# Engineering a Nanobody Surface for a Mixed Greasy and Polar Site

The target is a flavodoxin domain-containing protein from an Oscillospiraceae bacterium, and the binder is a nanobody. The site poses a two-sided chemical problem: one part is rich in proline and other nonpolar side chains, while another displays small polar groups. A binder must bury greasy surface against the first and satisfy hydrogen-bonding groups on the second. All structures and outcomes here are computed, not measured; a structure prediction model expects these effects, and real binding may differ.

Target sequence: MKIKMRVLTATNKGKLLSIADMIAAEKSNYKADIIPPAYPCETERLVVIIATAAAKYSTATEIFCKNMNKSQAQNVAFIIDGDKEKAQQLIDWVKSAGANVCENVLYINGGLPFKFMKKVSDAEKAQVNEWLESVLKAMA

Starting nanobody sequence: QVQLVESGGALVQPGGSLRLSCAASGFTIKTQWMRWYRQAPGKEREWVAGMIVAVGYTSYEDSVKGRFTISRDDARNTVYLQMNSLKPEDTAVYYCNVYVGGEYWGQGTQVTVSS

A model of the two together, with the target as the first chain:
């Protein structure tokens, strides 16, 4: 069953894009999009942000995250490829904007330093789906 | 404090043009995502256009693409909405919007396109 949600990715290639497309196809009325999105978030029940953790993020990503207030999203959840410490900047920006950030962050520590893998394995699909159901159950 | 003041709304004929202004005070637009919304009588407020000013990113609702252009003047701390080829369906109160530690709206400016 689909809900009012958006799936947004800070990258537009590789496995992360495939995961974004999968979640959007199953649960959202909208296609997955990149940051900044073509259409603004408007009172979404959930916004899923999918990003590679980095030492530095673009100005557009920073401004987007700082704008993720409750009028744009009731809940925000993260899927992160990479280091928890580097991802904290993104999470802190969204928290500062006022949306409810789901504490259950999915870290896709795939063992590879680069995002050239394209296929989402059945195990990864199950991991993402289990995480998403947990997020949906925890939402206020 | 943070304030948005829209101006430029008027009565125009179909096919006409109009430029709306949103003068901002209490913050600098350059670091912000500025947006235009509109609300027609009996309808919900809808997003029209937006700009992430620092990077020049613009986006538009499908029904206004090619007719409306969002722009800015950093020195005047002002965002504009140039509206061309106006249609009766564009009749609405137009609002400027920003989030700067809180969400802020102007009081709106009335655009009326006679049928």
């Amino acid at each position: 069953m689909k809900i009012k949600m958006r799936v947004l990715t800070a990258t537009n290639k590789g496995k992360l894009l495939s995961i974004a497309d999968m979640i959007a196809a199953e649960k959202s009325n909208y296609k997955a999009d990149i940051i900044p999105p073509a259409y603004p978030c408007e009172t979404e029940r959930l916004v899923v942000i999918i990003a590679t953790a980095a030492a530095k993020y673009s100005t557009a990503t920073e401004i987007f995250c700082k704008n993720m207030n409750k009028s744009q999203a009731q809940n925000v959840a993260f899927i992160i490829d990479g280091d928890k410490e580097k991802a904290q900047q993104l999470i802190d920006w969204v928290k500062s904007a006022g949306a409810n950030v789901c504490e259950n962050v999915l870290y896709i520590n795939g063992g590879l330093p680069f995002k050239f893998m394209k296929k989402v394995s059945d195990a990864e699909k199950a991991q993402v789906n289990e995480w998403l159901e947990s997020v949906l159950k925890a939402m206020a | 404090q943070v304030q948005l003041v829209e101006s430029g709304g008027a009565l125009v004929q179909p096919g006409g043009s109009l430029r709306l202004s949103c003068a901002a005070s209490g913050f600098t637009i350059k670091t912000q995502w500025m947006r235009w919304y509109r609300q027609a009588p009996g309808k919900e407020r809808e997003w029209v256009a937006g700009m992430i000013v620092a990077v020049g990113y613009t986006s538009y609702e499908d029904s206004v693409k090619g007719r409306f252009t969002i722009s800015r003047d950093d020195a005047r701390n002002t965002v504009y909405l140039q509206m061309n080829s106006l249609k009766p369906e564009d009749t609405a109160v137009y609002y400027c919007n920003v989030y700067v530690g809180g969400e802020y709206w102007g009081q709106g400016t009335q655009v009326t396109v006679s049928s």

On the target, the loop P36, P37, A38, Y39 and P40 lies beside helix residues T59, A60, I63, F64 and N67. The polar residues N69, S71 and Q72 sit in a nearby loop. Each substitution below was made on the parent, meaning the best design so far, and was kept only if the prediction improved.

## 1. T31→P

T31 sits in the binder's CDR1, where it made only marginal contact with the target's I63. The substitution put a rigid proline there. If the parent is edited by T31→P, it is predicted to bind the target much less strongly, so T31 stayed. The model did not settle on a reliable placement for P31. With so little contact to lose, the interface does not explain the size of the drop.

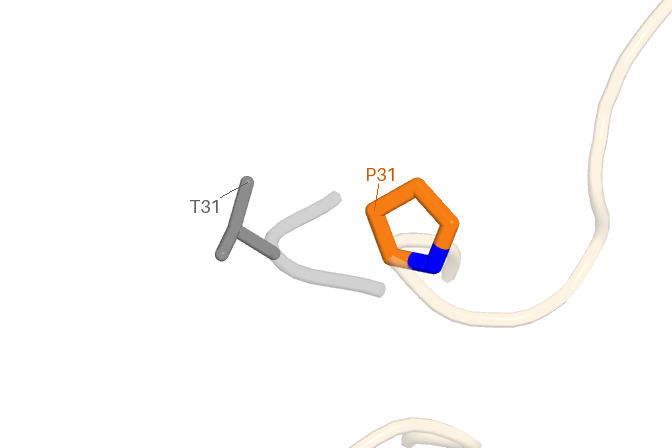
Close-up of T31→P, with the old side chain in gray and the new one in orange; no target residue, which would be blue, is close enough to be drawn. Here and below, any dashes link polar atoms that lie close in one sampled model; the description keeps to bonds found in a majority of the models.

## 2. R35→F

R35, also in CDR1, lay at the edge of contact with the target's P40, N67 and Q72. Phenylalanine replaced a long, positively charged side chain with a nonpolar aromatic one. Model output for R35→F: severely impaired binding to the target. The parent was retained. F35 had no dependable pose, so its contacts cannot be read. A likely factor is the loss of arginine's charge and hydrogen-bonding ability near polar N67 and Q72.

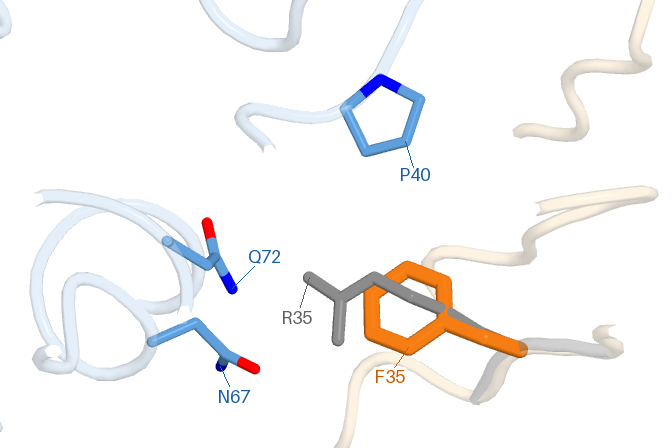
Close-up of R35→F, the variant laid onto the earlier design's pose, with target residues P40, N67 and Q72.

## 3. W33→F

W33 in CDR1 was the broadest contact in the parent, packing against the target's P36, P37, I63, F64 and N67. Phenylalanine is also aromatic, but smaller. Where W33→F is made, this binder's predicted affinity slips a long way, and the tryptophan was kept. The model gave F33 no trustworthy position. The smaller ring probably cannot cover as much of this nonpolar surface.

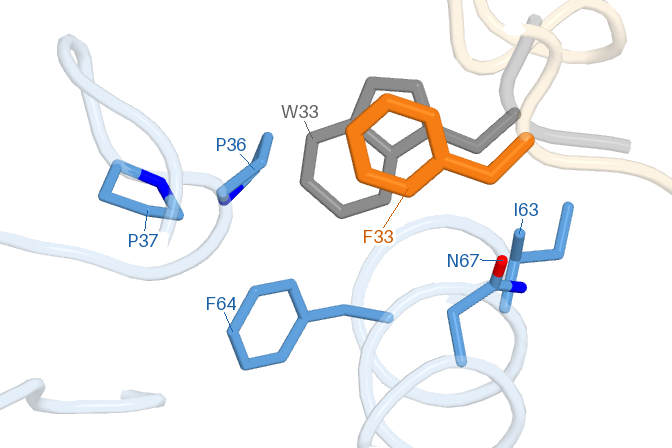
Close-up of W33→F, with target residues P36, P37, I63, F64 and N67.

## 4. I52→L

I52 in CDR2 packed against the target's P36 and I63. Leucine has the same number of carbons and similar greasiness, but branches at a different point. By prediction, I52→L may render the binder far less potent than the parent at binding the target. The design was dropped. L52 could not be placed with confidence. Since hydrophobicity barely changed, side-chain shape is the more plausible cause.

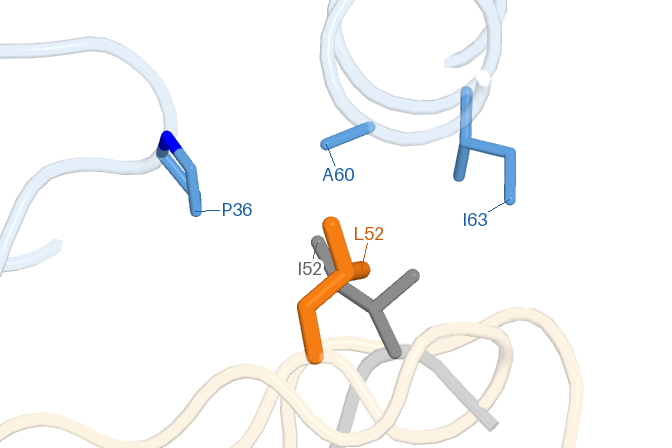
Close-up of I52→L, with target residues P36, A60 and I63.

## 5. W33→L

This design returned to W33 and its packing against the target's P36, P37, I63, F64 and N67. Here the substitution was leucine, nonpolar but neither aromatic nor as large. Here's what W33→L is predicted to do to this binder: it lowers affinity sharply. W33 remained in the parent. Again no reliable pose emerged. As with phenylalanine, the reduced size likely leaves nonpolar surface uncovered.

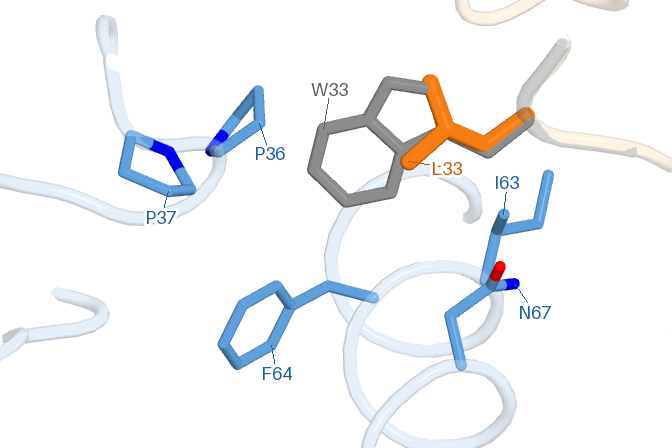
Close-up of W33→L, the variant laid onto the earlier design's pose, with target residues P36, P37, I63, F64 and N67.

## 6. S59→G

S59 in CDR2 packed against the target's A38. Glycine removed the side chain altogether. If the parent is edited by S59→G, it is expected to bind the target less strongly, a plain loss rather than a drastic one. The serine was kept. The model was unsure where G59 belonged. The missing side chain, and with it the packing on A38, may account for the decline.

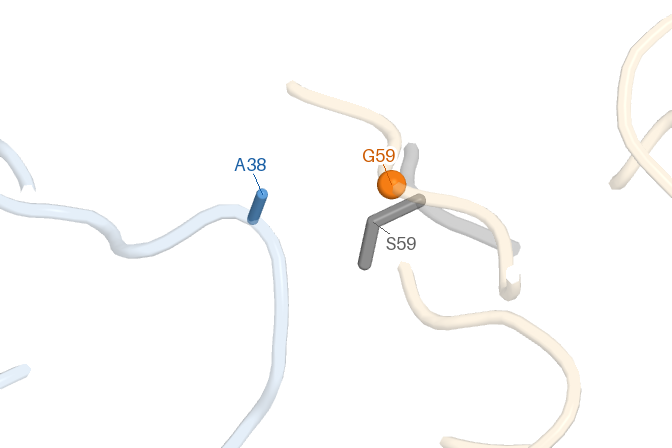
Close-up of S59→G, with target residue A38.

## 7. R35→M

R35 still had its marginal contacts with the target's P40, N67 and Q72. Methionine is long and flexible, but uncharged. Model output for R35→M: strongly impaired binding to the target. The parent did not change. M35's placement was too uncertain to interpret. Length alone evidently did not substitute for arginine in the model, which fits a role for its charge or its hydrogen-bonding ability.

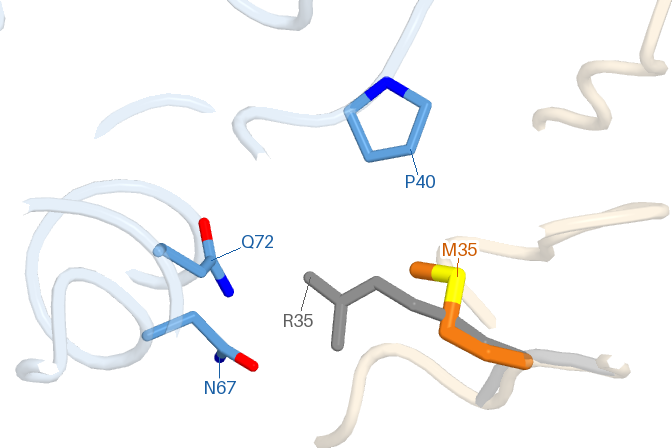
Close-up of R35→M, the variant laid onto the earlier design's pose, with target residues P40, N67 and Q72.

## 8. V55→Y

V55 in CDR2 packed against the target's T59. Tyrosine brought a much larger aromatic side chain with a polar hydroxyl. Where V55→Y is made, this binder's affinity is predicted to slip far below the parent's, so valine was retained. Y55 found no well-defined position. Its bulk is the likeliest problem at a spot that a small side chain had filled.

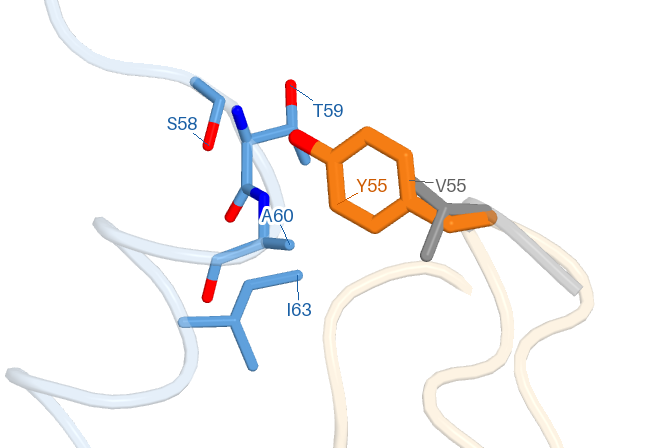
Close-up of V55→Y, the variant laid onto the earlier design's pose, with target residues S58, T59, A60 and I63.

## 9. E103→P

E103 in CDR3 made a hydrogen bond to the target's S71. Proline removed both the negative charge and that bond. By prediction, E103→P may render the binder more potent than the parent at binding the target. It became the new parent. P103 itself had no lasting contact with the target, but elsewhere the binder's R35 gained a hydrogen bond to N67 and Y37 gained one to E42. These new bonds may outweigh the one lost.

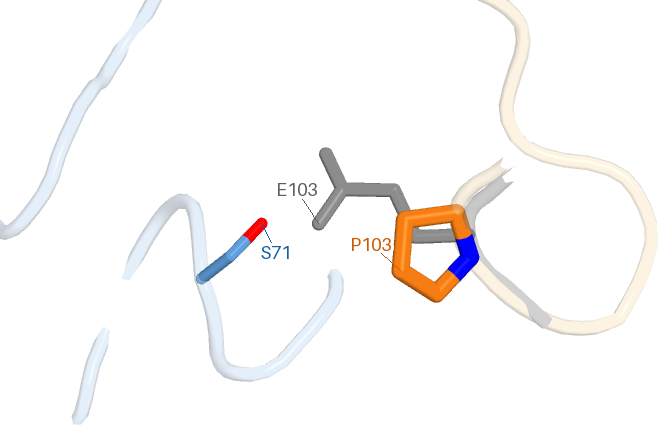
Close-up of E103→P, with target residue S71.

## 10. I52→L

The same substitution was now made on the parent carrying P103. I52 still packed against the target's P36 and I63. Here's what I52→L is predicted to do to this binder: it lowers affinity by a wide margin. Isoleucine was kept. L52 again lacked a credible pose. The repeat suggests that the preference for isoleucine's shape does not depend on which residue occupies position 103.

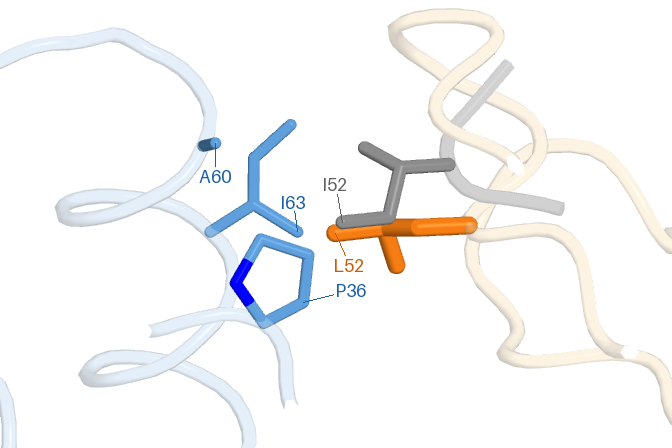
Close-up of I52→L in the P103 parent, with target residues P36, A60 and I63.

## 11. T31→W

T31 continued to brush the target's I63. Tryptophan offered a far larger, aromatic surface. If the parent is edited by T31→W, it is modelled to bind the target much less strongly. T31 was retained. The model could not fix W31 in place. The contacts offer no clear explanation, although the added bulk may be poorly tolerated.

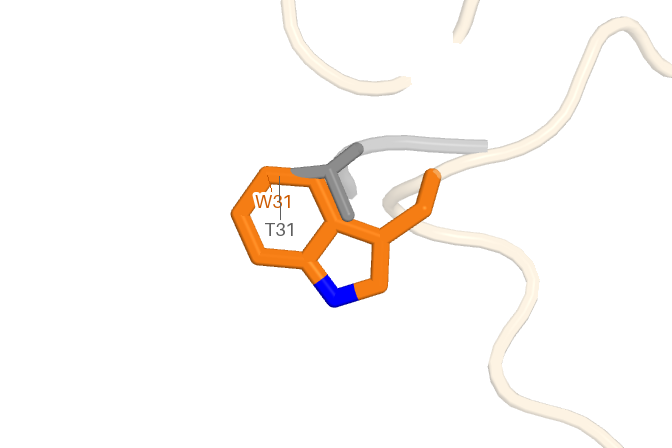
Close-up of T31→W; no target residue is close enough to be drawn.

## 12. R35→K

In this parent, R35 made a hydrogen bond to the target's N67. Lysine preserved the positive charge but has a different polar end group. Model output for R35→K: impaired binding to the target, though not drastically. Arginine stayed. K35 made only marginal contact with P40, N67 and Q72, and the hydrogen bond disappeared. That loss is a reasonable explanation, and it implies that positive charge alone is not enough.

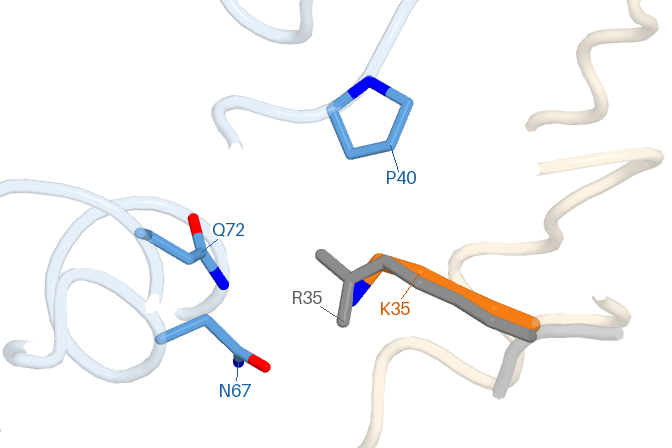
Close-up of R35→K, with target residues P40, N67 and Q72.

## 13. Y99→E

Y99 in CDR3 packed against the target's N67 and N69 and formed a hydrogen bond to the backbone of A97. Glutamate exchanged the aromatic ring for a shorter, negatively charged side chain. Where Y99→E is made, this binder's predicted affinity climbs steeply, and the design became the new parent. E99 packed against N67 and made hydrogen bonds to N69 and S71, while P103 now packed against S71. The bond between Y37 and E42 was lost. Glutamate's fit with these polar neighbors probably contributed.

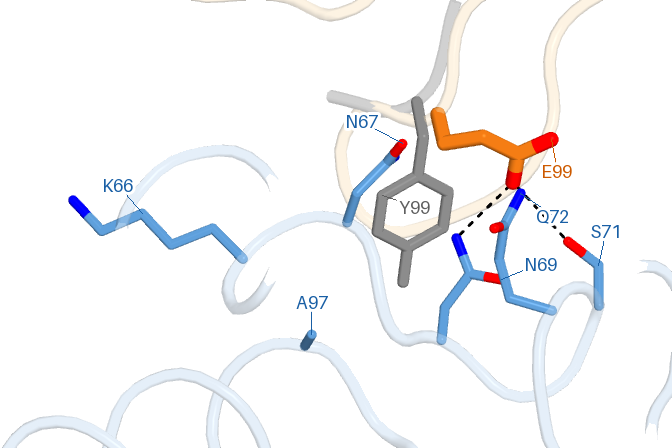
Close-up of Y99→E, with target residues K66, N67, N69, S71, Q72 and A97.

## 14. P103→D

P103 now packed against the target's S71. Aspartate restored a negative charge at this position, on a shorter side chain than the original glutamate. By prediction, P103→D may render the binder far less potent than the parent at binding the target. Proline was kept. D103 had no reliable pose. Losing proline's nonpolar packing, or adding a charge close to E99, could be responsible.

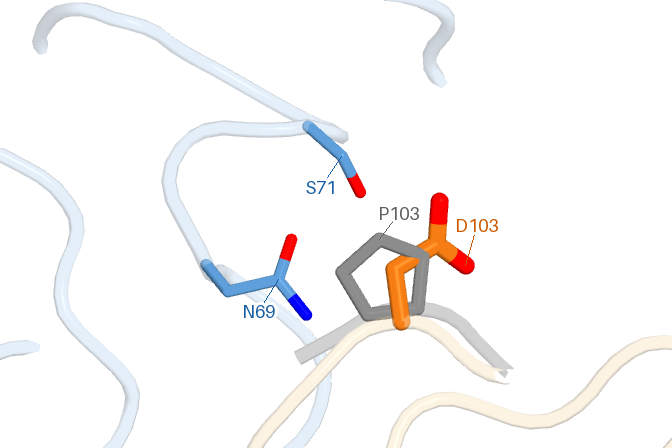
Close-up of P103→D, the variant laid onto the earlier design's pose, with target residues N69 and S71.

## 15. E99→L

E99 packed against the target's N67 and hydrogen-bonded to N69 and S71. Leucine is nonpolar and cannot form such bonds through its side chain. Here's what E99→L is predicted to do to this binder: it lowers affinity greatly. Glutamate was retained. L99 packed against N67 and Q72, and Y37 regained its contact and hydrogen bond with E42. Those gains apparently did not make up for the lost polar contacts.

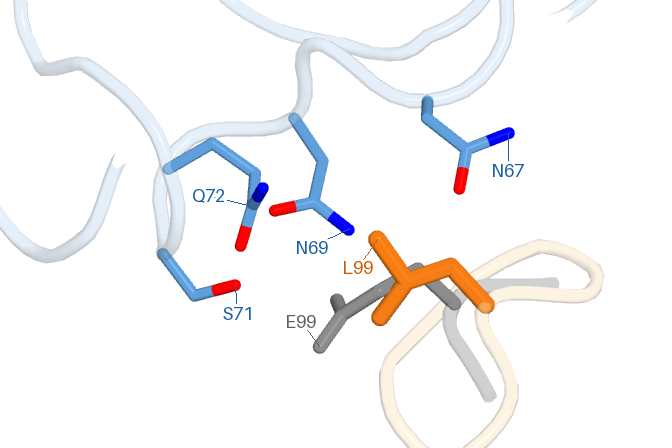
Close-up of E99→L, with target residues N67, N69, S71 and Q72.

## The final design

The best design overall was the parent from section 13, which carries E103→P/Y99→E. It is predicted to bind far better than the starting nanobody.

Final nanobody sequence: QVQLVESGGALVQPGGSLRLSCAASGFTIKTQWMRWYRQAPGKEREWVAGMIVAVGYTSYEDSVKGRFTISRDDARNTVYLQMNSLKPEDTAVYYCNVEVGGPYWGQGTQVTVSS

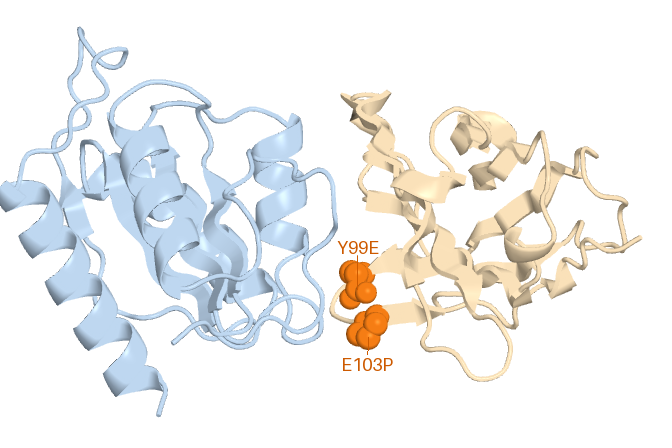
The whole final complex, with the target in pale blue, the binder in pale orange, and the side chains that differ from the start shown as orange spheres.

## What this target wants from a binder

The predictions favor a nonpolar surface against the target's proline-rich loop and helix. W33 should stay a large aromatic, since both smaller replacements fared much worse. I52 is preferred over leucine, and V55 over bulky tyrosine. S59 needs at least its small side chain beside A38. W47 and Y57 also contact the loop, but were never varied.

Toward the polar side, the predictions favor arginine at 35, hydrogen-bonded to N67; phenylalanine, methionine and lysine all did worse. At 99, they favor a side chain that can hydrogen-bond to N69 and S71: glutamate surpassed tyrosine, and leucine fell far behind. At 103, proline outperformed both acidic residues, each tested in a different parent. T31 is best left alone, though its contacts do not show why.

The broader lesson is to match each side chain to its immediate surroundings: large and greasy over the prolines, polar beside N67, N69 and S71. Avoid trimming W33, crowding V55, or assuming that a similar side chain will behave the same way.